# Varying an antibody against a Propionibacterium cupin

The antibody Fv studied here covers several strands and neighbouring loops of a cupin domain protein from Propionibacterium. This surface mixes hydrophobic patches with polar and charged side chains.

Target sequence: MGDGQTTRTENVVRTGIVAELPLVAESIVSRILVDNDLLQVTQFTFGAGQTLSEHTSSRAAVVQVLEGELVFRLNGEDNLLRAGDCLYMAPDTPHSVRAETDCRMALVLVDPQG

Starting antibody: VH: QVQLQESGPGLVKPSETLSLTCTVSGFFRIDDEDHWVRQAPGKGLEWLGVIYFFGQTYYNTPFTSRLTISVDTSKNQFSLKLSSVTAADTAVYYCARAGRRYLEHWGQGTLVTVSS VL: EIVLTQSPDFQSVTPKEKVTITCRASQSIGSSLHWYQQKPDQSPKLLIKHANQLVSGIPSRFSGSGSGTDFTLTINSLEAEDAATYYCQQSYSRPLTFGQGTKLEIK

The structures and the effects on binding are all computed rather than measured, with each outcome reflecting how a structure predictor rates the interface. Antibody residues are labelled heavy or light, and numbering runs sequentially along each chain. Each design is compared with the working design, the best one so far.

## Design 1

The swaps are heavy F28Y, heavy F54E and light Q53H. Heavy F28 grazes target H55 and T56, heavy F54 rests against target I28, F44 and L52, and light Q53 has no steady partner.

Predicted affinity is far lower, and the complex cannot be modelled reliably. Putting a charged glutamate against a hydrophobic patch is the likeliest cause, though that swap is not tested alone.

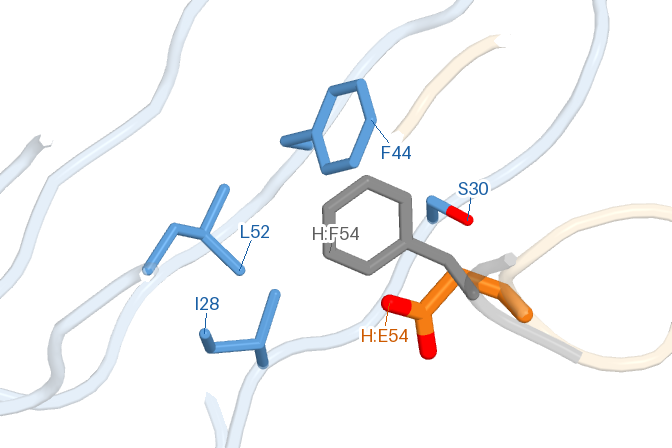
Heavy F54E beside target I28, F44 and L52, with the old side chain gray, the new one orange and target residues blue. Here and below, any dashes link polar atoms that lie close in one sampled model; the description keeps to bonds found in a majority of the models.

## Design 2

Heavy I30S is paired with heavy Y52R. The isoleucine lies against target H55 and shares a backbone hydrogen bond with target T56, while the tyrosine covers target I32.

This is expected to be a weaker binder, and its placement is uncertain. Both swaps make hydrophobic contact sites more polar, so either could be responsible.

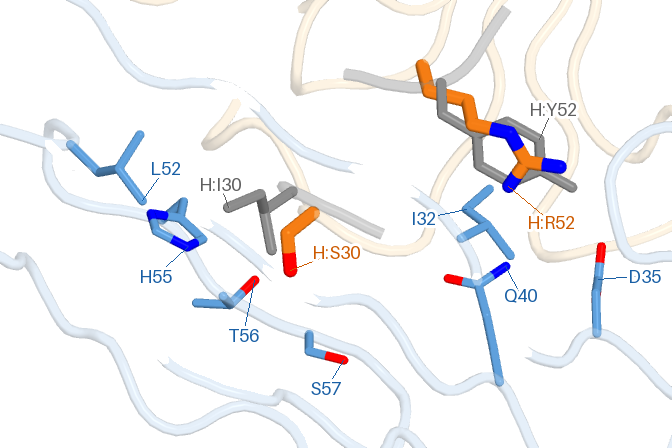
Heavy Y52R and I30S near target I32, H55 and T56.

## Design 3

Heavy Y58R replaces a ring that touches target D3 and I32 and hydrogen-bonds to the D3 backbone. Heavy G99S adds a side chain where the backbone bonds to target R59.

Predicted affinity is higher, making this the working design. Heavy S99 keeps the backbone bond and adds a hydrogen bond to target S58, while heavy R58 only brushes target I32 and D35. Light Y92 also gains contact with target R8 and T9. The serine's bond may help, but the two swaps cannot be separated.

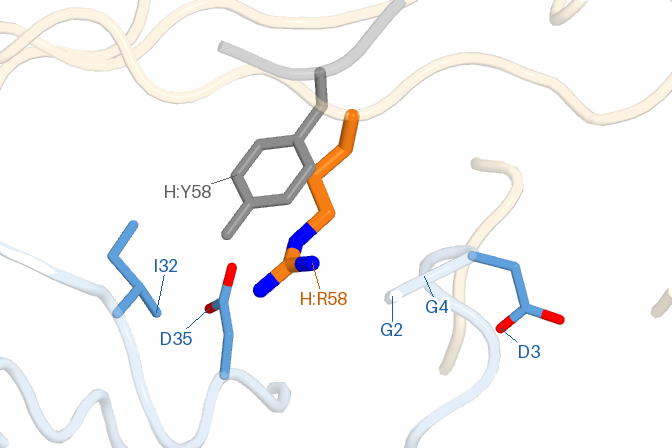
Heavy Y58R beside target D3, I32 and D35.

## Design 4

Heavy S99R changes the serine that bonds to target S58 and R59.

The result is inferior by the score. Arginine retains the backbone bond to target R59 but loses the bond to S58. A small hydroxyl group probably suits this spot better than a long, positive side chain.

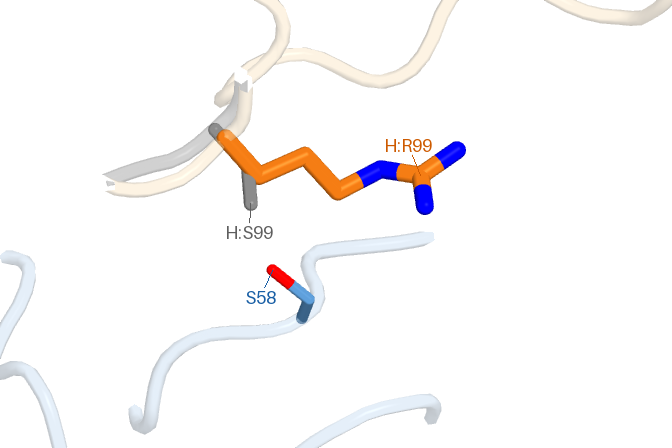
Heavy S99R beside target S58.

## Design 5

This design combines heavy Y52V, heavy R101Y and light S32D. Heavy Y52 contacts target I32 and D35, heavy R101 forms a salt bridge with target D35 and lies along N36 and D37, and light S32 hydrogen-bonds to target D37.

It is expected to be a much weaker binder, with no dependable structure. Removing a positive charge and adding a negative one plausibly both hurt beside these aspartates.

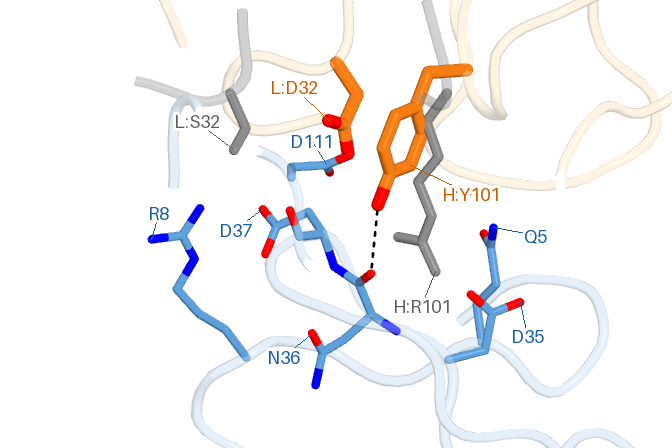
Heavy R101Y and light S32D near target D35, N36 and D37.

## Design 6

The swaps are heavy Q56N, heavy R100S and light S93G. Heavy Q56 touches target I32, heavy R100 salt-bridges to target D111 and meets P112, and light S93 skims target T7.

Predicted affinity is about the same, so the working design stays. Heavy N56 adds a hydrogen bond to target S30, and heavy S100 makes one to target D111. These may offset the loss of both the arginine's salt bridge and the one between heavy D31 and target R59.

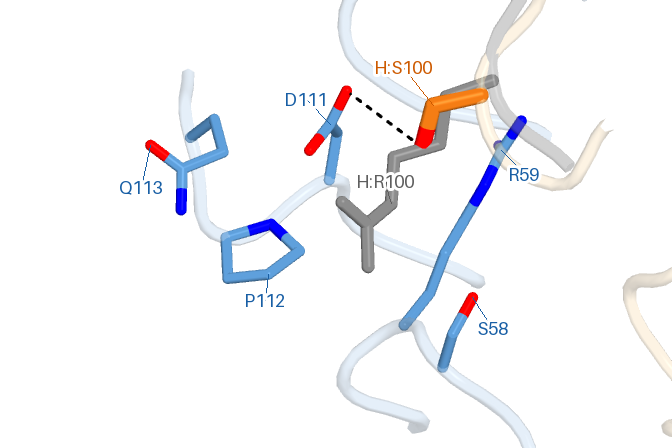
Heavy R100S beside target D111 and P112.

## Design 7

Heavy Q56N and R100S return, now with heavy R58N. The old residues respectively touch target I32, engage target D111 and P112, and graze target I32 and D35.

The design is roughly level by the score and is not kept. Heavy N56 still meets target I32, heavy S100 touches target D111, and heavy N58 hydrogen-bonds to target D3. The salt bridge to target D111 again looks dispensable.

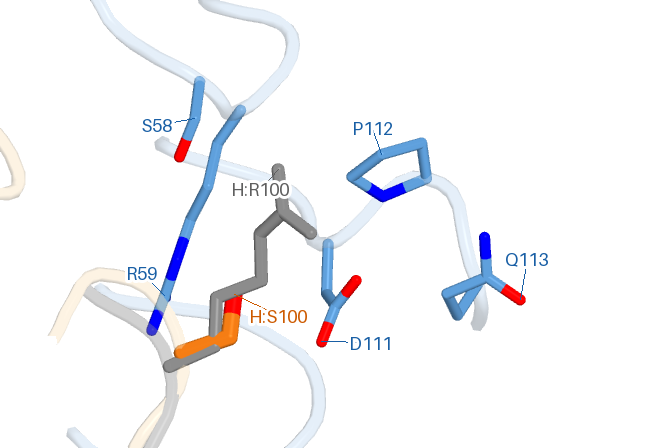
Heavy R100S with target R59, D111 and P112.

## Design 8

Heavy D31S, Q56Y and R100K come together. The aspartate hydrogen-bonds to target S57 and S58 and pairs with R59, the glutamine touches target I32, and the arginine pairs with target D111.

Predicted affinity is much lower, and no reliable arrangement emerges. Losing the aspartate's polar network may matter, as may the tyrosine's bulk.

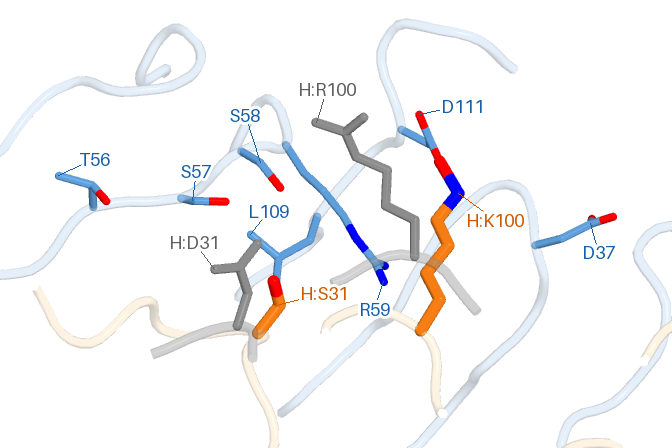
Heavy D31S and R100K near target S57, S58, R59 and D111.

## Design 9

Heavy R58N and R100S are joined by heavy R101D. Heavy R58 has only marginal contacts, while heavy R100 and R101 form salt bridges with target D111 and D35, respectively.

This design is far inferior by the score and cannot be placed with confidence. Because design 7 tolerates the first two swaps, suspicion falls on heavy R101D, which would face acidic residues.

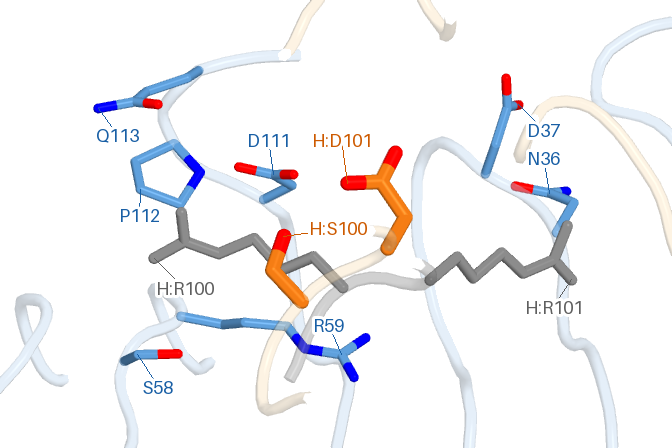
Heavy R100S and R101D, laid onto the earlier design's pose, near target N36, D37 and D111.

## Design 10

Heavy R101D now accompanies light S93E. The arginine engages target D35, N36 and D37, and the serine just reaches target T7.

A much weaker binder is expected, again without a trustworthy structure. Repulsion from target D35 and D37 would explain both designs carrying heavy R101D, although the added glutamate may contribute here.

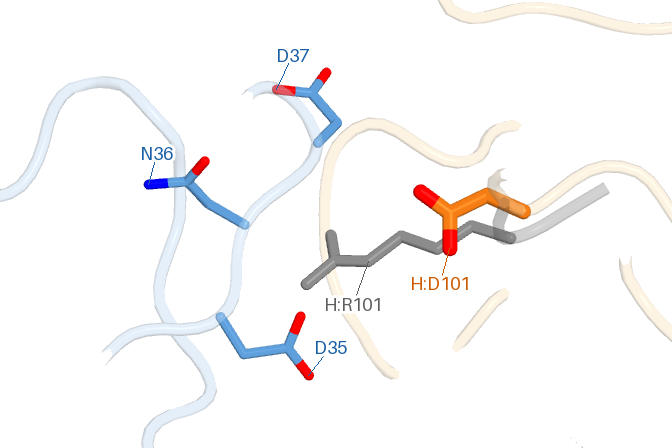
Heavy R101D beside target D35, N36 and D37.

## Design 11

Heavy Y52F removes the hydroxyl from a residue that covers target I32 and hydrogen-bonds to target D35.

Predicted affinity is higher, and the swap enters the working design. Phenylalanine keeps the hydrophobic contact without the hydrogen bond. The ring seems to be the useful part, and the hydroxyl's bond may not repay the cost of shedding water.

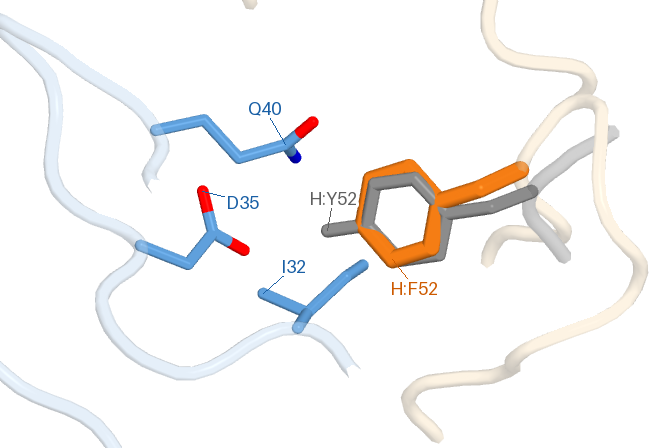
Heavy Y52F beside target I32, D35 and Q40.

## Design 12

The swaps are heavy L103F, light I29V and light Y92F. Only the tyrosine has steady contacts, resting on target T7 and hydrogen-bonding to T9.

The design is superior by the score, so all three carry forward. Light F92 lies against target T7 and R8, while the other two still lack steady partners. Better ring packing or indirect shaping of the antibody loops could explain the gain.

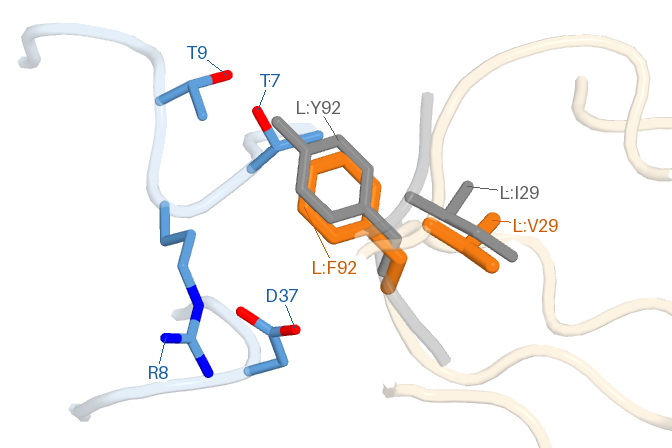
Light Y92F and I29V with target T7, R8 and T9.

## Design 13

Heavy D31K reverses the charge of a residue that contacts target S57 and S58 and salt-bridges to R59.

This is expected to be a weaker binder. Lysine instead hydrogen-bonds to target H55 and H95 and reaches L107 and L109, while heavy I30 loses its backbone bond to target T56. The new contacts apparently cannot replace the original hold on this loop.

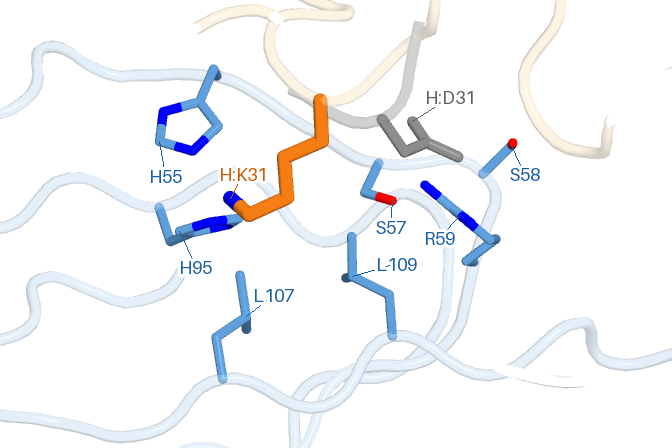
Heavy D31K among target H55, R59, H95, L107 and L109.

## Design 14

Heavy D31L, heavy R101H and light R94G each replace a salt-bridging residue. The aspartate pairs with target R59, and both arginines with target D35.

Predicted affinity is far lower, and the contacts are too uncertain to read. Removing several complementary charges at once is the probable cause.

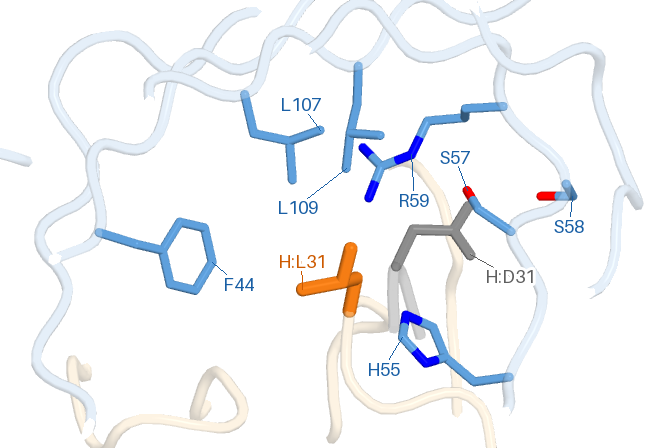
Heavy D31L beside target S57, S58 and R59.

## Design 15

Heavy I30N is combined with light F92M. The isoleucine sits against target H55 and S57, and the phenylalanine against target T7 and R8.

By the score, the result is far inferior. Heavy N30 adds hydrogen bonds to target H55 and S57, while light M92 keeps only target R8, and light Q53 loses a bond to target Q113. These modest changes do not readily explain so large a drop.

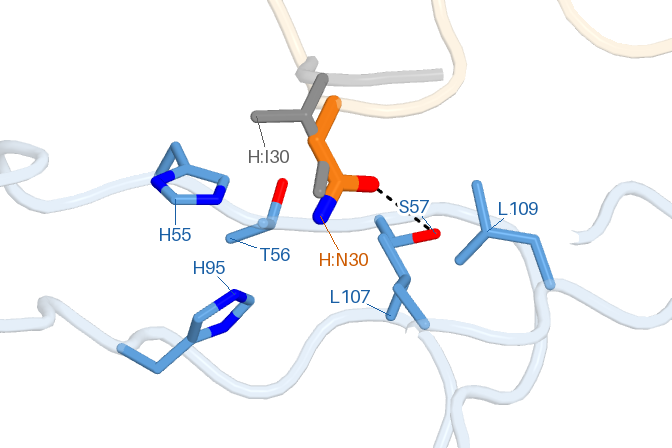
Heavy I30N beside target H55, T56 and S57.

## Design 16

Heavy F27T and F28T replace rings that have no steady target contact in the working design. Light S93G removes a side chain that skims target T7.

This is expected to be a stronger binder and becomes the working design. Heavy T27 still has no partner, heavy T28 grazes target H55, and light G93 stays marginal. Contacts do not explain the gain, which may come from loop shape.

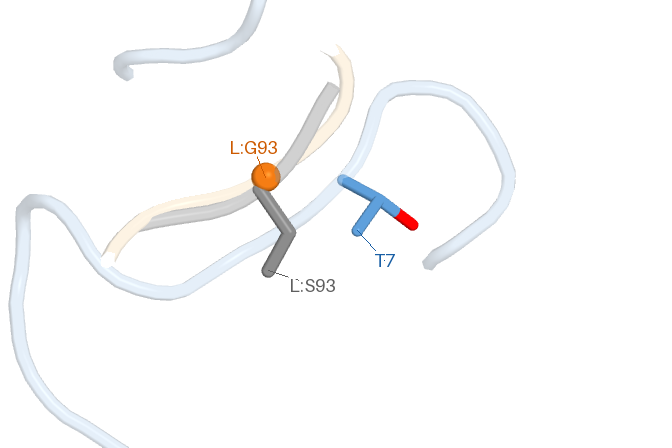
Light S93G beside target T7.

## Design 17

The swaps are heavy R29Y and Q56Y. The arginine stretches along target T56, S57 and S58, while the glutamine meets target R31 and I32 and bonds to the I32 backbone.

Predicted affinity is much lower. Heavy Y29 keeps only target S58, and heavy Y56 bonds to the backbone of target D3 instead. Heavy Q56Y also appears in design 8, suggesting that a large ring fits poorly, though it is never isolated.

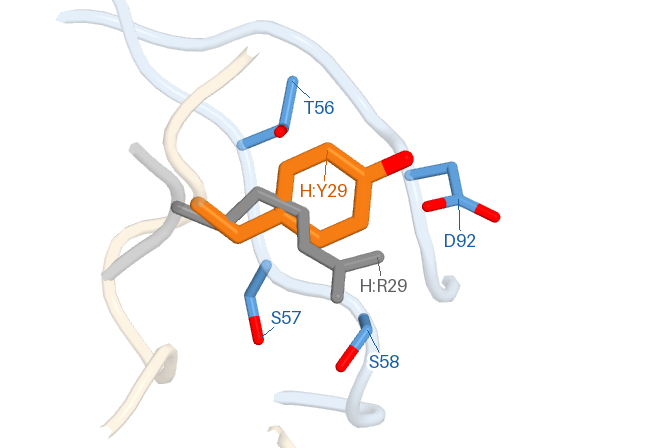
Heavy R29Y beside target T56, S57 and S58.

## Design 18

Heavy R100S comes with light F92N and G93E. The arginine engages target S58 and D111, the phenylalanine spans target T7, R8 and T9, and the glycine brushes target T7.

A far weaker binder is expected. Light E93 rests on target T7, but heavy S100 and light N92 make only glancing contacts, and heavy D31 and E33 lose their salt bridges to target R59. Since earlier designs tolerate heavy R100S, the light swaps are plausible causes.

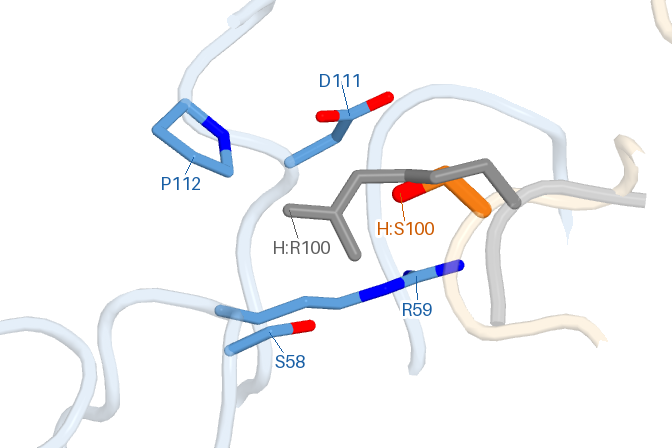
Heavy R100S beside target S58, R59 and D111.

## What this target wants from a binder

Design 16 is the best overall, with predicted affinity far higher than at the start. It carries heavy F27T, F28T, Y52F, Y58R, G99S and L103F, plus light I29V, Y92F and S93G.

Final antibody: VH: QVQLQESGPGLVKPSETLSLTCTVSGTTRIDDEDHWVRQAPGKGLEWLGVIFFFGQTRYNTPFTSRLTISVDTSKNQFSLKLSSVTAADTAVYYCARASRRYFEHWGQGTLVTVSS VL: EIVLTQSPDFQSVTPKEKVTITCRASQSVGSSLHWYQQKPDQSPKLLIKHANQLVSGIPSRFSGSGSGTDFTLTINSLEAEDAATYYCQQSFGRPLTFGQGTKLEIK

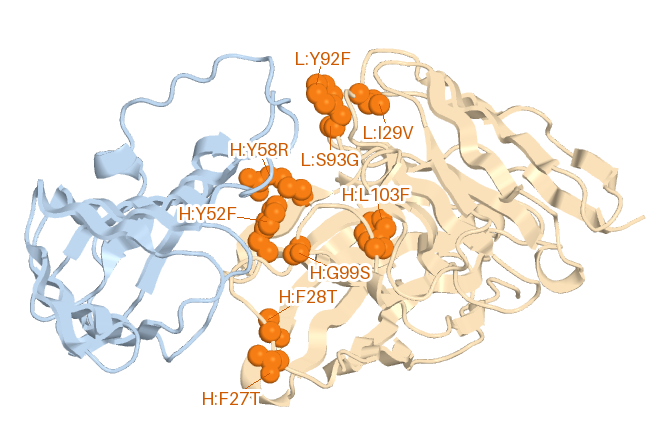
The final complex, with the target pale blue, the antibody pale orange and side chains that differ from the start as orange spheres.

The predictions favor complementary charges: heavy R101 and light R94 facing target D35, and heavy D31 facing target R59. They also favor hydrophobic contacts, with heavy F52 on target I32, heavy F54 on target F44 and L52, heavy I30 on target H55, and light F92 along target T7 to T9. Serine is preferred to arginine at heavy 99, while heavy 56 and 100 accept smaller polar residues in some combinations.

They argue against acids at heavy 54 or near target D35 and D37, lysine at heavy 31, and probably tyrosine at heavy 56 or polar residues at heavy 30. The preferences at heavy 31, 52 and 99 rest on single swaps, while the others are inferred from combined swaps and modelled contacts.